# Substitutions in an antibody Fv against an archaeal DUF7124 domain-containing protein

Target, a DUF7124 domain-containing protein from Archaea: MSASDDETGRVTLAFSLAAVERLENPTAAFEDAQTWSRAVGLIDDDTDRIERLVEQHDLRQDFDLQGRDRWLTLDEVRETTSTPRHVYVGASDDDMRVSTMFDWEYVRVTEAAEKADWAVAEPSESGVLARLLSAVRSLFR

Starting Fv, numbered sequentially along each chain: VH: QVQLVQSGAEVKKPGASVKVSCKAFGYTFTDYLMHWVRQAPGQGLEWVGWIFPVSGRTRYAQKFQGRVTMTRDTSISTAYMELSRLRSDDTAVYYCARESKDDSKRAFDYWGQGTMVTVSS VL: DIQMTQSPSSVSASVGDRVTIACQASQSVFSDLNWYQQRPGKAPQLLIYKASNLQSGVPSRFSGSGSGTDFTLTINSLQPEDFATYYCQQISTAPFTFGGGTKLEIK

The two are predicted to dock like this:
């Protein structure tokens, strides 16, 4: 192993499926992330869906999932990699709970995208406006 | 049918150690977190920690750090909790409990029958 | 550590009554809140997971509600077998703490 491989990135970066679905351009996000992370990929329970998403968008996938659930994969990767940070980018309370259970640092995809300048797909309208519009719409239904 | 069967009651003197076992039946032992929870007589439930049997990874409540050790033997589907330097306030029923891994249902869905550990001079 | 405060610590009620038990977390646990029933001399049994979902086999007279920091367990039309101790538990962040319990006694 060359010294340059040991010095490339100080982060092992994993995404949930829900987090990747929030990205407008996951290909661009992964291309950016791999410039500053030692390892990048998806870790989630639905490994068939991960494989399809990775193939569809040509995403970097550094994790060998082998059809295992994310508990097994998060535990194994945390145990076998030595980067100072292990970061799980997620979108739900379950993502946060599971990642922190296995000593991964949890970051919301919206927060990660803001810091990294990744575009977020609009699943709904913006926060305050979306809440106001939803309330108004329910009154007129 | 999922079942957790624990070892029998223990009586110990202060300063001793105790090792409680929990044998799992009816599921793939290595795939699920095993928690330990204790209950002093007449008191509530207190989380002690967990072990993930496939790797042996553990997490302990800070209160027990340095005195508790959780292990397992995957060949006989058995989890163990050892508590050292026992004090009288360690007198409790000790339960093992499995955590469900369905993300929509993160809860302790099956419990052992409990093991009474009594610490007395 | 997240502190879980249950109230009341005990309640006396009659068969057929409606009982509400409160659980408050010291910080948000989102919906990661479970309820357990413990009959005297027995291990706890799961009643409700993720704040409001009934475990398989639990009667529909039990219900849970709440999110964030404030949660309730409601038992409609109490039955004799419901006289037990009830515990809430957060499972958001280790240590996975329990409330102090609520003992439900027959009046």
């Amino acid at each position: 192993m060359s010294a340059s491989d040991d010095e490339t990135g100080r982060v092992t970066l994993a995404f949930s499926l829900a987090a990747v679905e929030r990205l407008e351009n996951p290909t661009a996000a992964f291309e950016d992330a791999q410039t500053w992370s030692r390892a990048v990929g998806l870790i989630d329970d639905d490994t068939d869906r991960i494989e399809r998403l990775v193939e569809q968008h040509d995403l970097r996938q550094d994790f060998d999932l082998q059809g295992r659930d994310r508990w097994l994969t998060l535990d194994e990767v945390r145990e076998t990699t030595s980067t100072p940070r292990h970061v799980y980018v997620g979108a739900s309370d379950d993502d946060m709970r599971v990642s922190t259970m296995f000593d991964w640092e949890y970051v919301r995809v919206t927060e990660a995208a803001e810091k990294a300048d990744w575009a977020v797909a609009e699943p709904s309208e913006s926060g305050v406006l979306a809440r106001l519009l939803s309330a108004v719409r329910s009154l007129f239904r | 049918q999922v079942q957790l069967v624990q070892s029998g009651a223990e009586v110990k003197k202060p300063g001793a150690s105790v090792k409680v076992s929990c044998k799992a039946f009816g599921y793939t032992f290595t795939d699920y977190l095993m928690h330990w929870v204790r209950q002093a007589p007449g008191q509530g439930l207190e989380w002690v920690g967990w072990i993930f049997p496939v790797s042996g990874r553990t997490r302990y409540a800070q209160k027990f750090q340095g005195r508790v050790t959780m292990t397992r033997d995957t060949s006989i589907s058995t989890a163990y909790m050892e508590l050292s330097r026992l004090r009288s306030d360690d007198t409790a029923v000790y339960y093992c409990a499995r955590e469900s891994k369905d993300d929509s249902k993160r809860a302790f869905d099956y419990w052992g029958q409990g093991t009474m550990v009594t610490v007395s001079s | 550590d997240i502190q879980m405060t249950q109230s009341p610590s005990s309640v006396s009620a009659s068969v057929g009554d409606r009982v509400t038990i409160a659980c408050q977390a010291s910080q948000s646990v989102f919906s990661d809140l479970n309820w357990y029933q413990q009959r005297p001399g027995k291990a706890p049994q799961l009643l409700i997971y993720k704040a409001s979902n009934l475990q398989s086999g639990v009667p529909s007279r039990f219900s849970g509600s709440g999110s964030g920091t404030d949660f309730t367990l409601t038992i409609n039309s109490l039955q004799p077998e419901d006289f037990a101790t009830y515990y809430c538990q957060q499972i958001s962040t280790a240590p996975f703490t329990f409330g102090g319990g609520t003992k439900l006694e027959i009046k």

All structures and effects described here were predicted by computation, and none was measured in an experiment.

## Step 1: Light-chain F to Y at position 96

Light-chain F96 in CDR-L3, which had no consistent contact with the target, was replaced with Y. The variant scored level with the starting design, which remained the current lead. Y96 only grazed target M101, apparently too little to matter in this setting.

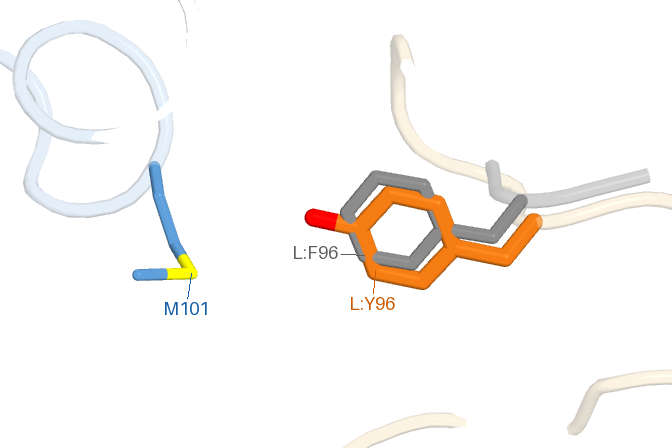
Light-chain F to Y at position 96, with the old side chain in gray, the new one in orange and target M101 in blue. The close-ups each come from a single predicted structure, whose polar contacts are dashed; the text counts only contacts that most of the models share.

## Step 2: Heavy-chain L to V at position 33

Heavy-chain L33 in CDR-H1 rested against target W71 and M101. Shortening it to V was predicted to impair binding, and L was kept. The variant could not be placed reliably on the target, so weaker hydrophobic packing was only a possible explanation.

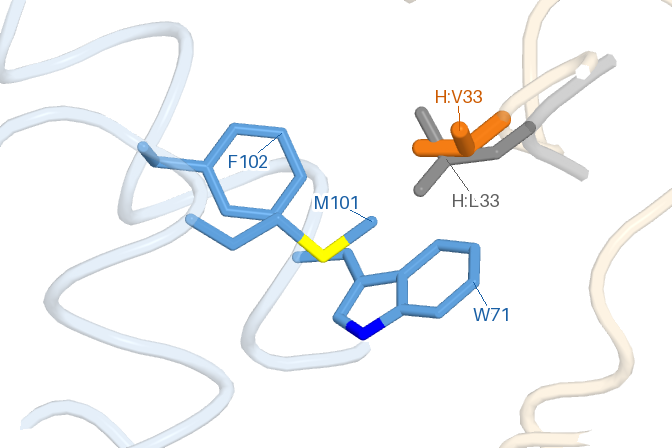
Heavy-chain L to V at position 33, with target W71, M101 and F102.

## Step 3: Light-chain S to V at position 92

V was substituted for light-chain S92, a CDR-L3 residue in marginal contact with target M96 and R97. The predicted effect was neutral, and the current lead stood. V92 merely brushed target R97, suggesting that it added little packing. Elsewhere, heavy-chain D103 lost its salt bridge to target R70 without an evident net cost.

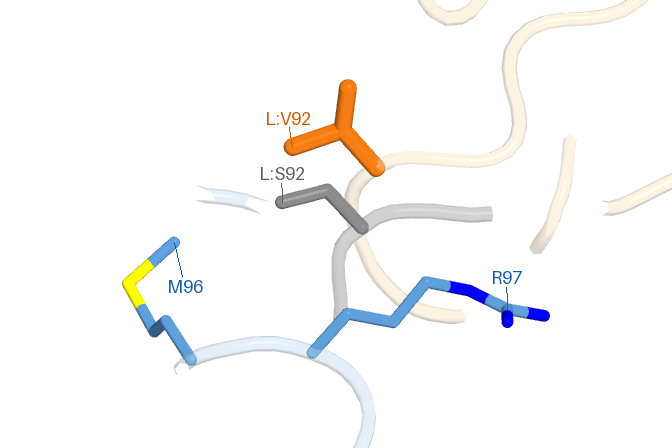
Light-chain S to V at position 92, beside target M96 and R97.

## Step 4: Heavy-chain E to L at position 99

Heavy-chain E99 in CDR-H3, which lay against target W71, was changed to L. Predicted binding was about the same, so E stayed. L99 reached both target W71 and M101, but among several shifts elsewhere, heavy-chain R106 lost its contact with W71. The gains and losses may have cancelled.

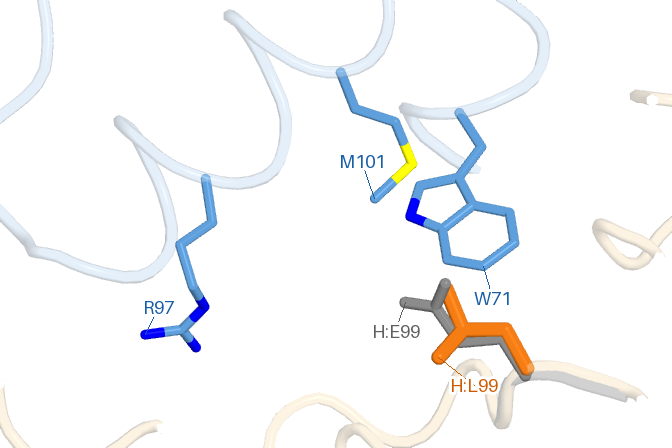
Heavy-chain E to L at position 99, with target W71, R97 and M101.

## Step 5: Heavy-chain R to P at position 106

Heavy-chain R106 in CDR-H3 contacted target W71 and R97, with its positive charge near that of R97. Replacing it with P produced a large predicted gain, and the variant became the current lead.

P106 still lay against target R97 but carried no charge, and light-chain K50 also ceased to sit close to that arginine. Relief of electrostatic repulsion around R97 was the likely reason for the gain, although proline may also have steadied the loop.

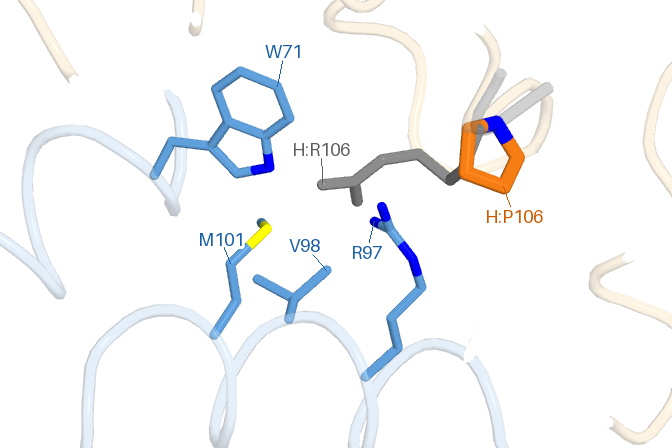
Heavy-chain R to P at position 106, with target W71, R97, V98 and M101.

## Step 6: Heavy-chain E to D at position 99

In the current lead, heavy-chain E99 touched target W71 and also formed a salt bridge with target R97. The variant with D at this position scored below the lead and was set aside. D99 kept the W71 contact but lost the salt bridge, probably because it was one methylene shorter. New packing by heavy-chain R57 and D103 evidently did not compensate.

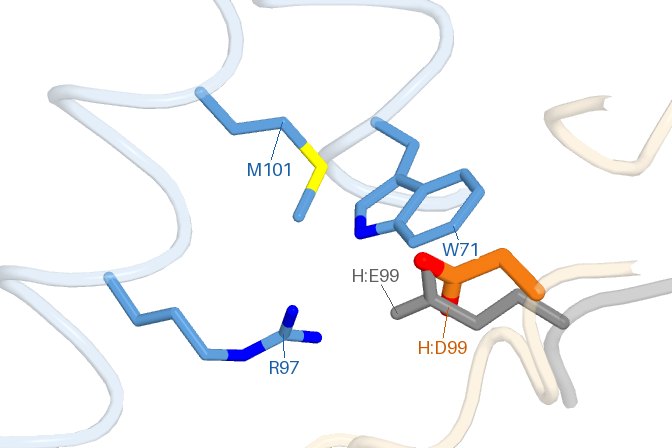
Heavy-chain E to D at position 99, with target W71, R97 and M101.

## Step 7: Heavy-chain K to S at position 101

S replaced heavy-chain K101, a CDR-H3 residue that lay against target D69 and formed a salt bridge with it. The predicted effect was negative, and K was retained. S101 made only faint contact with target W71. Losing the charge pair probably outweighed a new hydrogen bond between heavy-chain D103 and target W71.

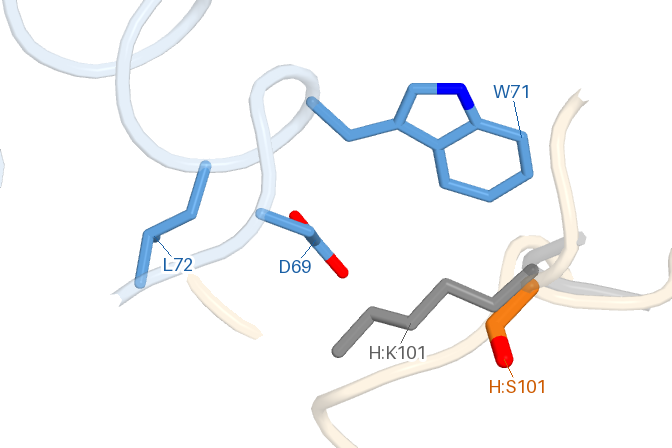
Heavy-chain K to S at position 101, near target D69, W71 and L72.

## Step 8: Light-chain F to Y at position 96

Light-chain F96, still without a stable partner on the target, was changed to Y in the design carrying heavy-chain P106. The substitution was predicted to improve binding and was carried forward.

Y96 lightly touched target R97 and M101, contacts too slight to explain the gain by themselves. Because the same substitution had been neutral in step 1, the added hydroxyl may have become useful only after P106 altered the surroundings of target R97.

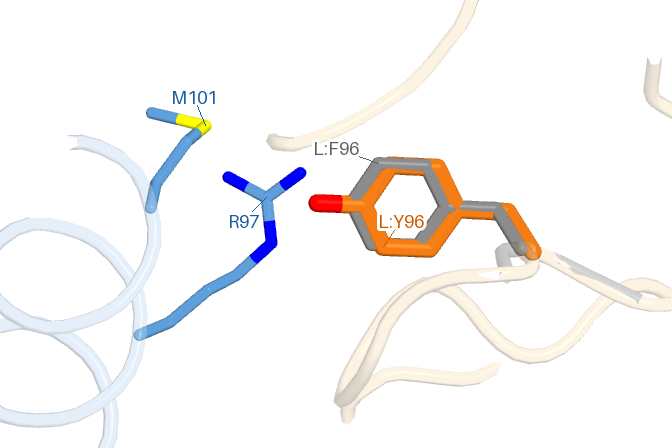
Light-chain F to Y at position 96, with target R97 and M101.

## Step 9: Heavy-chain L to V at position 33

Heavy-chain L33, still seated against target W71 and M101, was replaced with V in the updated lead. There was neither a predicted gain nor a loss, and L remained. V33 preserved both contacts. The contrast with step 2 suggested that an interface better supported elsewhere could tolerate the smaller side chain.

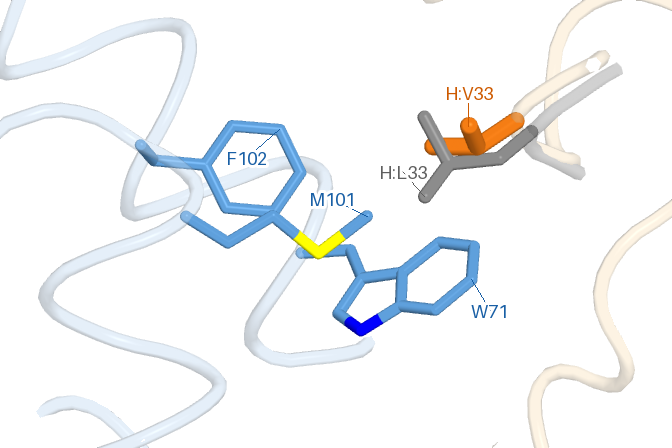
Heavy-chain L to V at position 33, beside target W71, M101 and F102.

## Step 10: Heavy-chain S to K at position 55

Heavy-chain S55 in CDR-H2, hydrogen-bonded to target D75, was exchanged for K. This variant scored on a par with the current lead and was not adopted. K55 lay against target E76 and E79 without forming a salt bridge, apparently trading one modest interaction for another on this acidic surface.

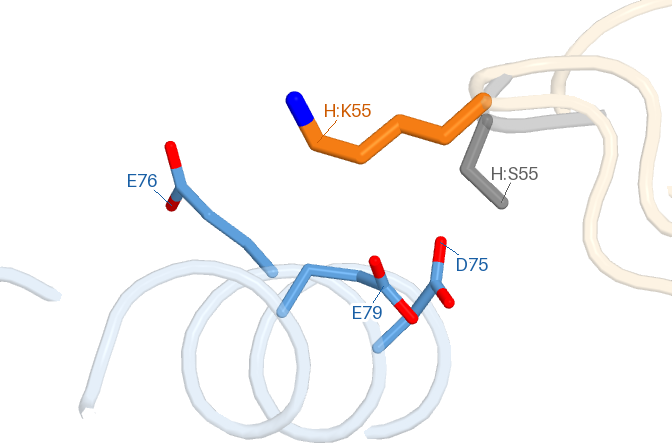
Heavy-chain S to K at position 55, with target D75, E76 and E79.

## Step 11: Heavy-chain L to F at position 33

F was introduced in place of heavy-chain L33, next to target W71 and M101. The result was a predicted loss, leaving the current lead unchanged. F33 kept both contacts and also reached target F102, but heavy-chain R57 lost its hydrogen bond to the backbone of target D75. The rigid ring may have been too bulky to fit without disturbing its neighbors.

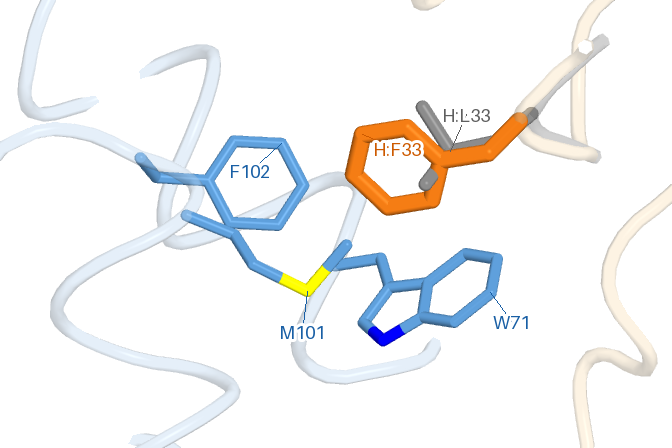
Heavy-chain L to F at position 33, with target W71, M101 and F102.

## Step 12: Heavy-chain D to A at position 31

Heavy-chain D31 in CDR-H1, which skimmed target W71 and L72, was trimmed to A. Predicted binding was essentially unchanged, and D was kept. A31 retained only a glancing contact with W71, consistent with a peripheral position where the carboxylate contributed little.

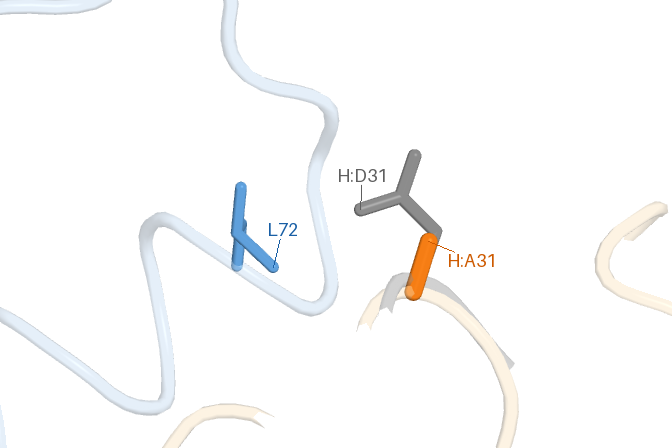
Heavy-chain D to A at position 31, near target L72.

## Step 13: Light-chain F to H at position 30

Light-chain F30 in CDR-L1 leaned on target D93 and M96. With H in its place, the design scored about the same, so the current lead was retained. H30 stayed against D93 but no longer met M96. A more polar ring beside the aspartate may have offset the lost hydrophobic contact.

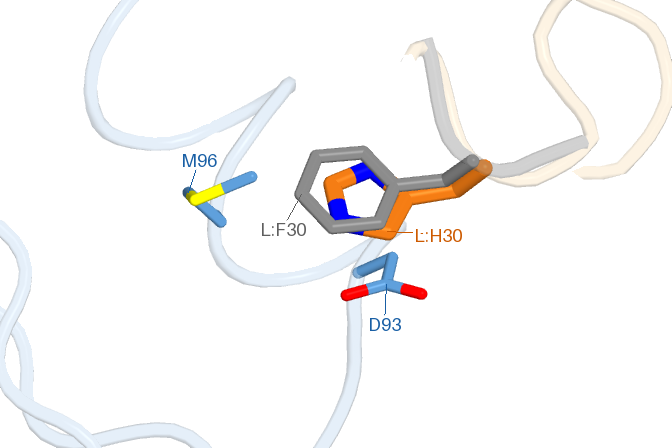
Light-chain F to H at position 30, with target D93 and M96.

## Step 14: Heavy-chain R to M at position 59

Heavy-chain R59 in CDR-H2 formed a salt bridge with target D103 and a hydrogen bond to the backbone of target M101. Substituting M was predicted to impair binding, and R stayed. M59 had only tenuous contact with target T100 and M101. The likely cause was removal of the guanidinium group, which had supplied both polar interactions.

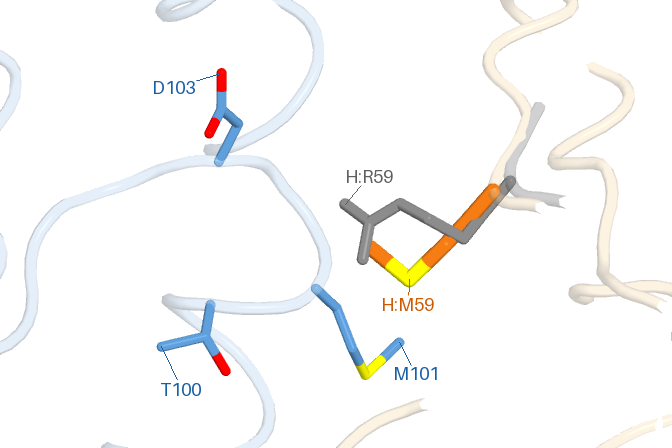
Heavy-chain R to M at position 59, with target T100, M101 and D103.

## Step 15: Light-chain D to F at position 32

Light-chain D32 in CDR-L1 was replaced with F. In the current lead, the aspartate sat near the like charge of target D94 and no longer made its original salt bridge to target R97. The predicted effect was positive, and the variant took over as the current lead.

F32 settled against target D93, D94 and R97. It probably helped both by removing repulsion between acids and by laying a broad ring against this helix, although the two contributions were not separated.

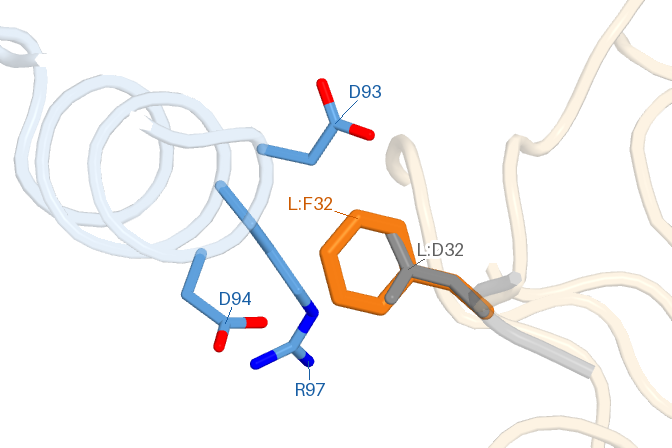
Light-chain D to F at position 32, with target D93, D94 and R97.

## Step 16: Heavy-chain E to W at position 99

Heavy-chain E99, in contact with target W71 and paired with target R97, was changed to W. The predicted effect was neutral, and the substitution was not kept.

W99 maintained the W71 contact but gave up the salt bridge. Heavy-chain D103 gained a hydrogen bond to target W71 and a backbone hydrogen bond with target R97. Meanwhile, heavy-chain W50, R57 and K101 lost contacts, and R57 came near the like charge of target R78. The rearrangement appeared to return about as much as it cost.

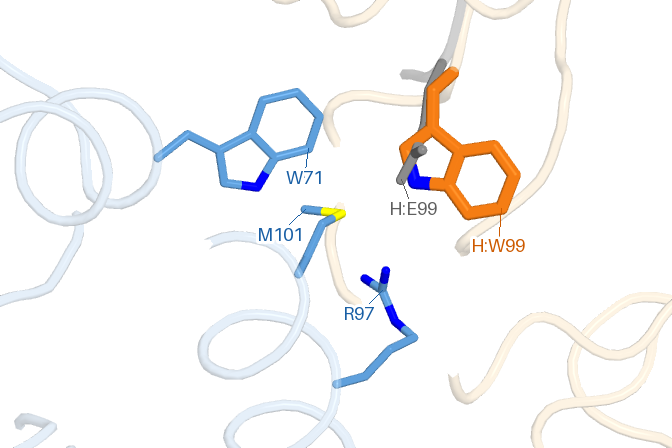
Heavy-chain E to W at position 99, with target W71, R97 and M101.

## The combined substitutions

The highest-ranked design carried heavy-chain R to P at position 106, light-chain F to Y at position 96 and light-chain D to F at position 32. It scored far above the starting design, and its interface was modelled with confidence.

Final Fv: VH: QVQLVQSGAEVKKPGASVKVSCKAFGYTFTDYLMHWVRQAPGQGLEWVGWIFPVSGRTRYAQKFQGRVTMTRDTSISTAYMELSRLRSDDTAVYYCARESKDDSKPAFDYWGQGTMVTVSS VL: DIQMTQSPSSVSASVGDRVTIACQASQSVFSFLNWYQQRPGKAPQLLIYKASNLQSGVPSRFSGSGSGTDFTLTINSLQPEDFATYYCQQISTAPYTFGGGTKLEIK

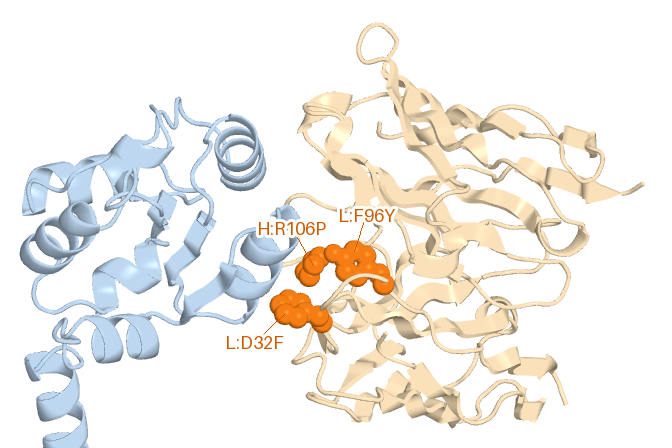
The whole final complex, with the target in pale blue, the binder in pale orange and side chains that differ from the start as orange spheres.

## What the predictions favored

Around target R97, the predictions favored uncharged rings: P at heavy-chain position 106, F at light-chain position 32 and, once that proline was present, Y at light-chain position 96. Light-chain I91 also engaged R97 in the final model. Heavy-chain position 99 accepted E, which paired with R97, or the hydrophobic L and W in the designs where they were tried.

On the hydrophobic patch formed by target W71, L72, M101 and F102, a medium aliphatic side chain was preferred at heavy-chain position 33, with L more dependable than V. Heavy-chain W50, F52 and V54 also covered this patch but were not varied.

The surrounding acids were best matched by long basic side chains, heavy-chain K101 for target D69 and heavy-chain R59 for target D103. Heavy-chain R57 and light-chain K50 made further salt bridges whose value was not tested. Heavy-chain positions 31 and 55 and light-chain positions 30 and 92 each tolerated the one alternative tried.

Overall, the predictions argued against placing like charges beside target R97 or D94, removing the basic side chains at heavy-chain positions 59 and 101, shortening heavy-chain E99 to D, or putting a ring as bulky as F at heavy-chain position 33.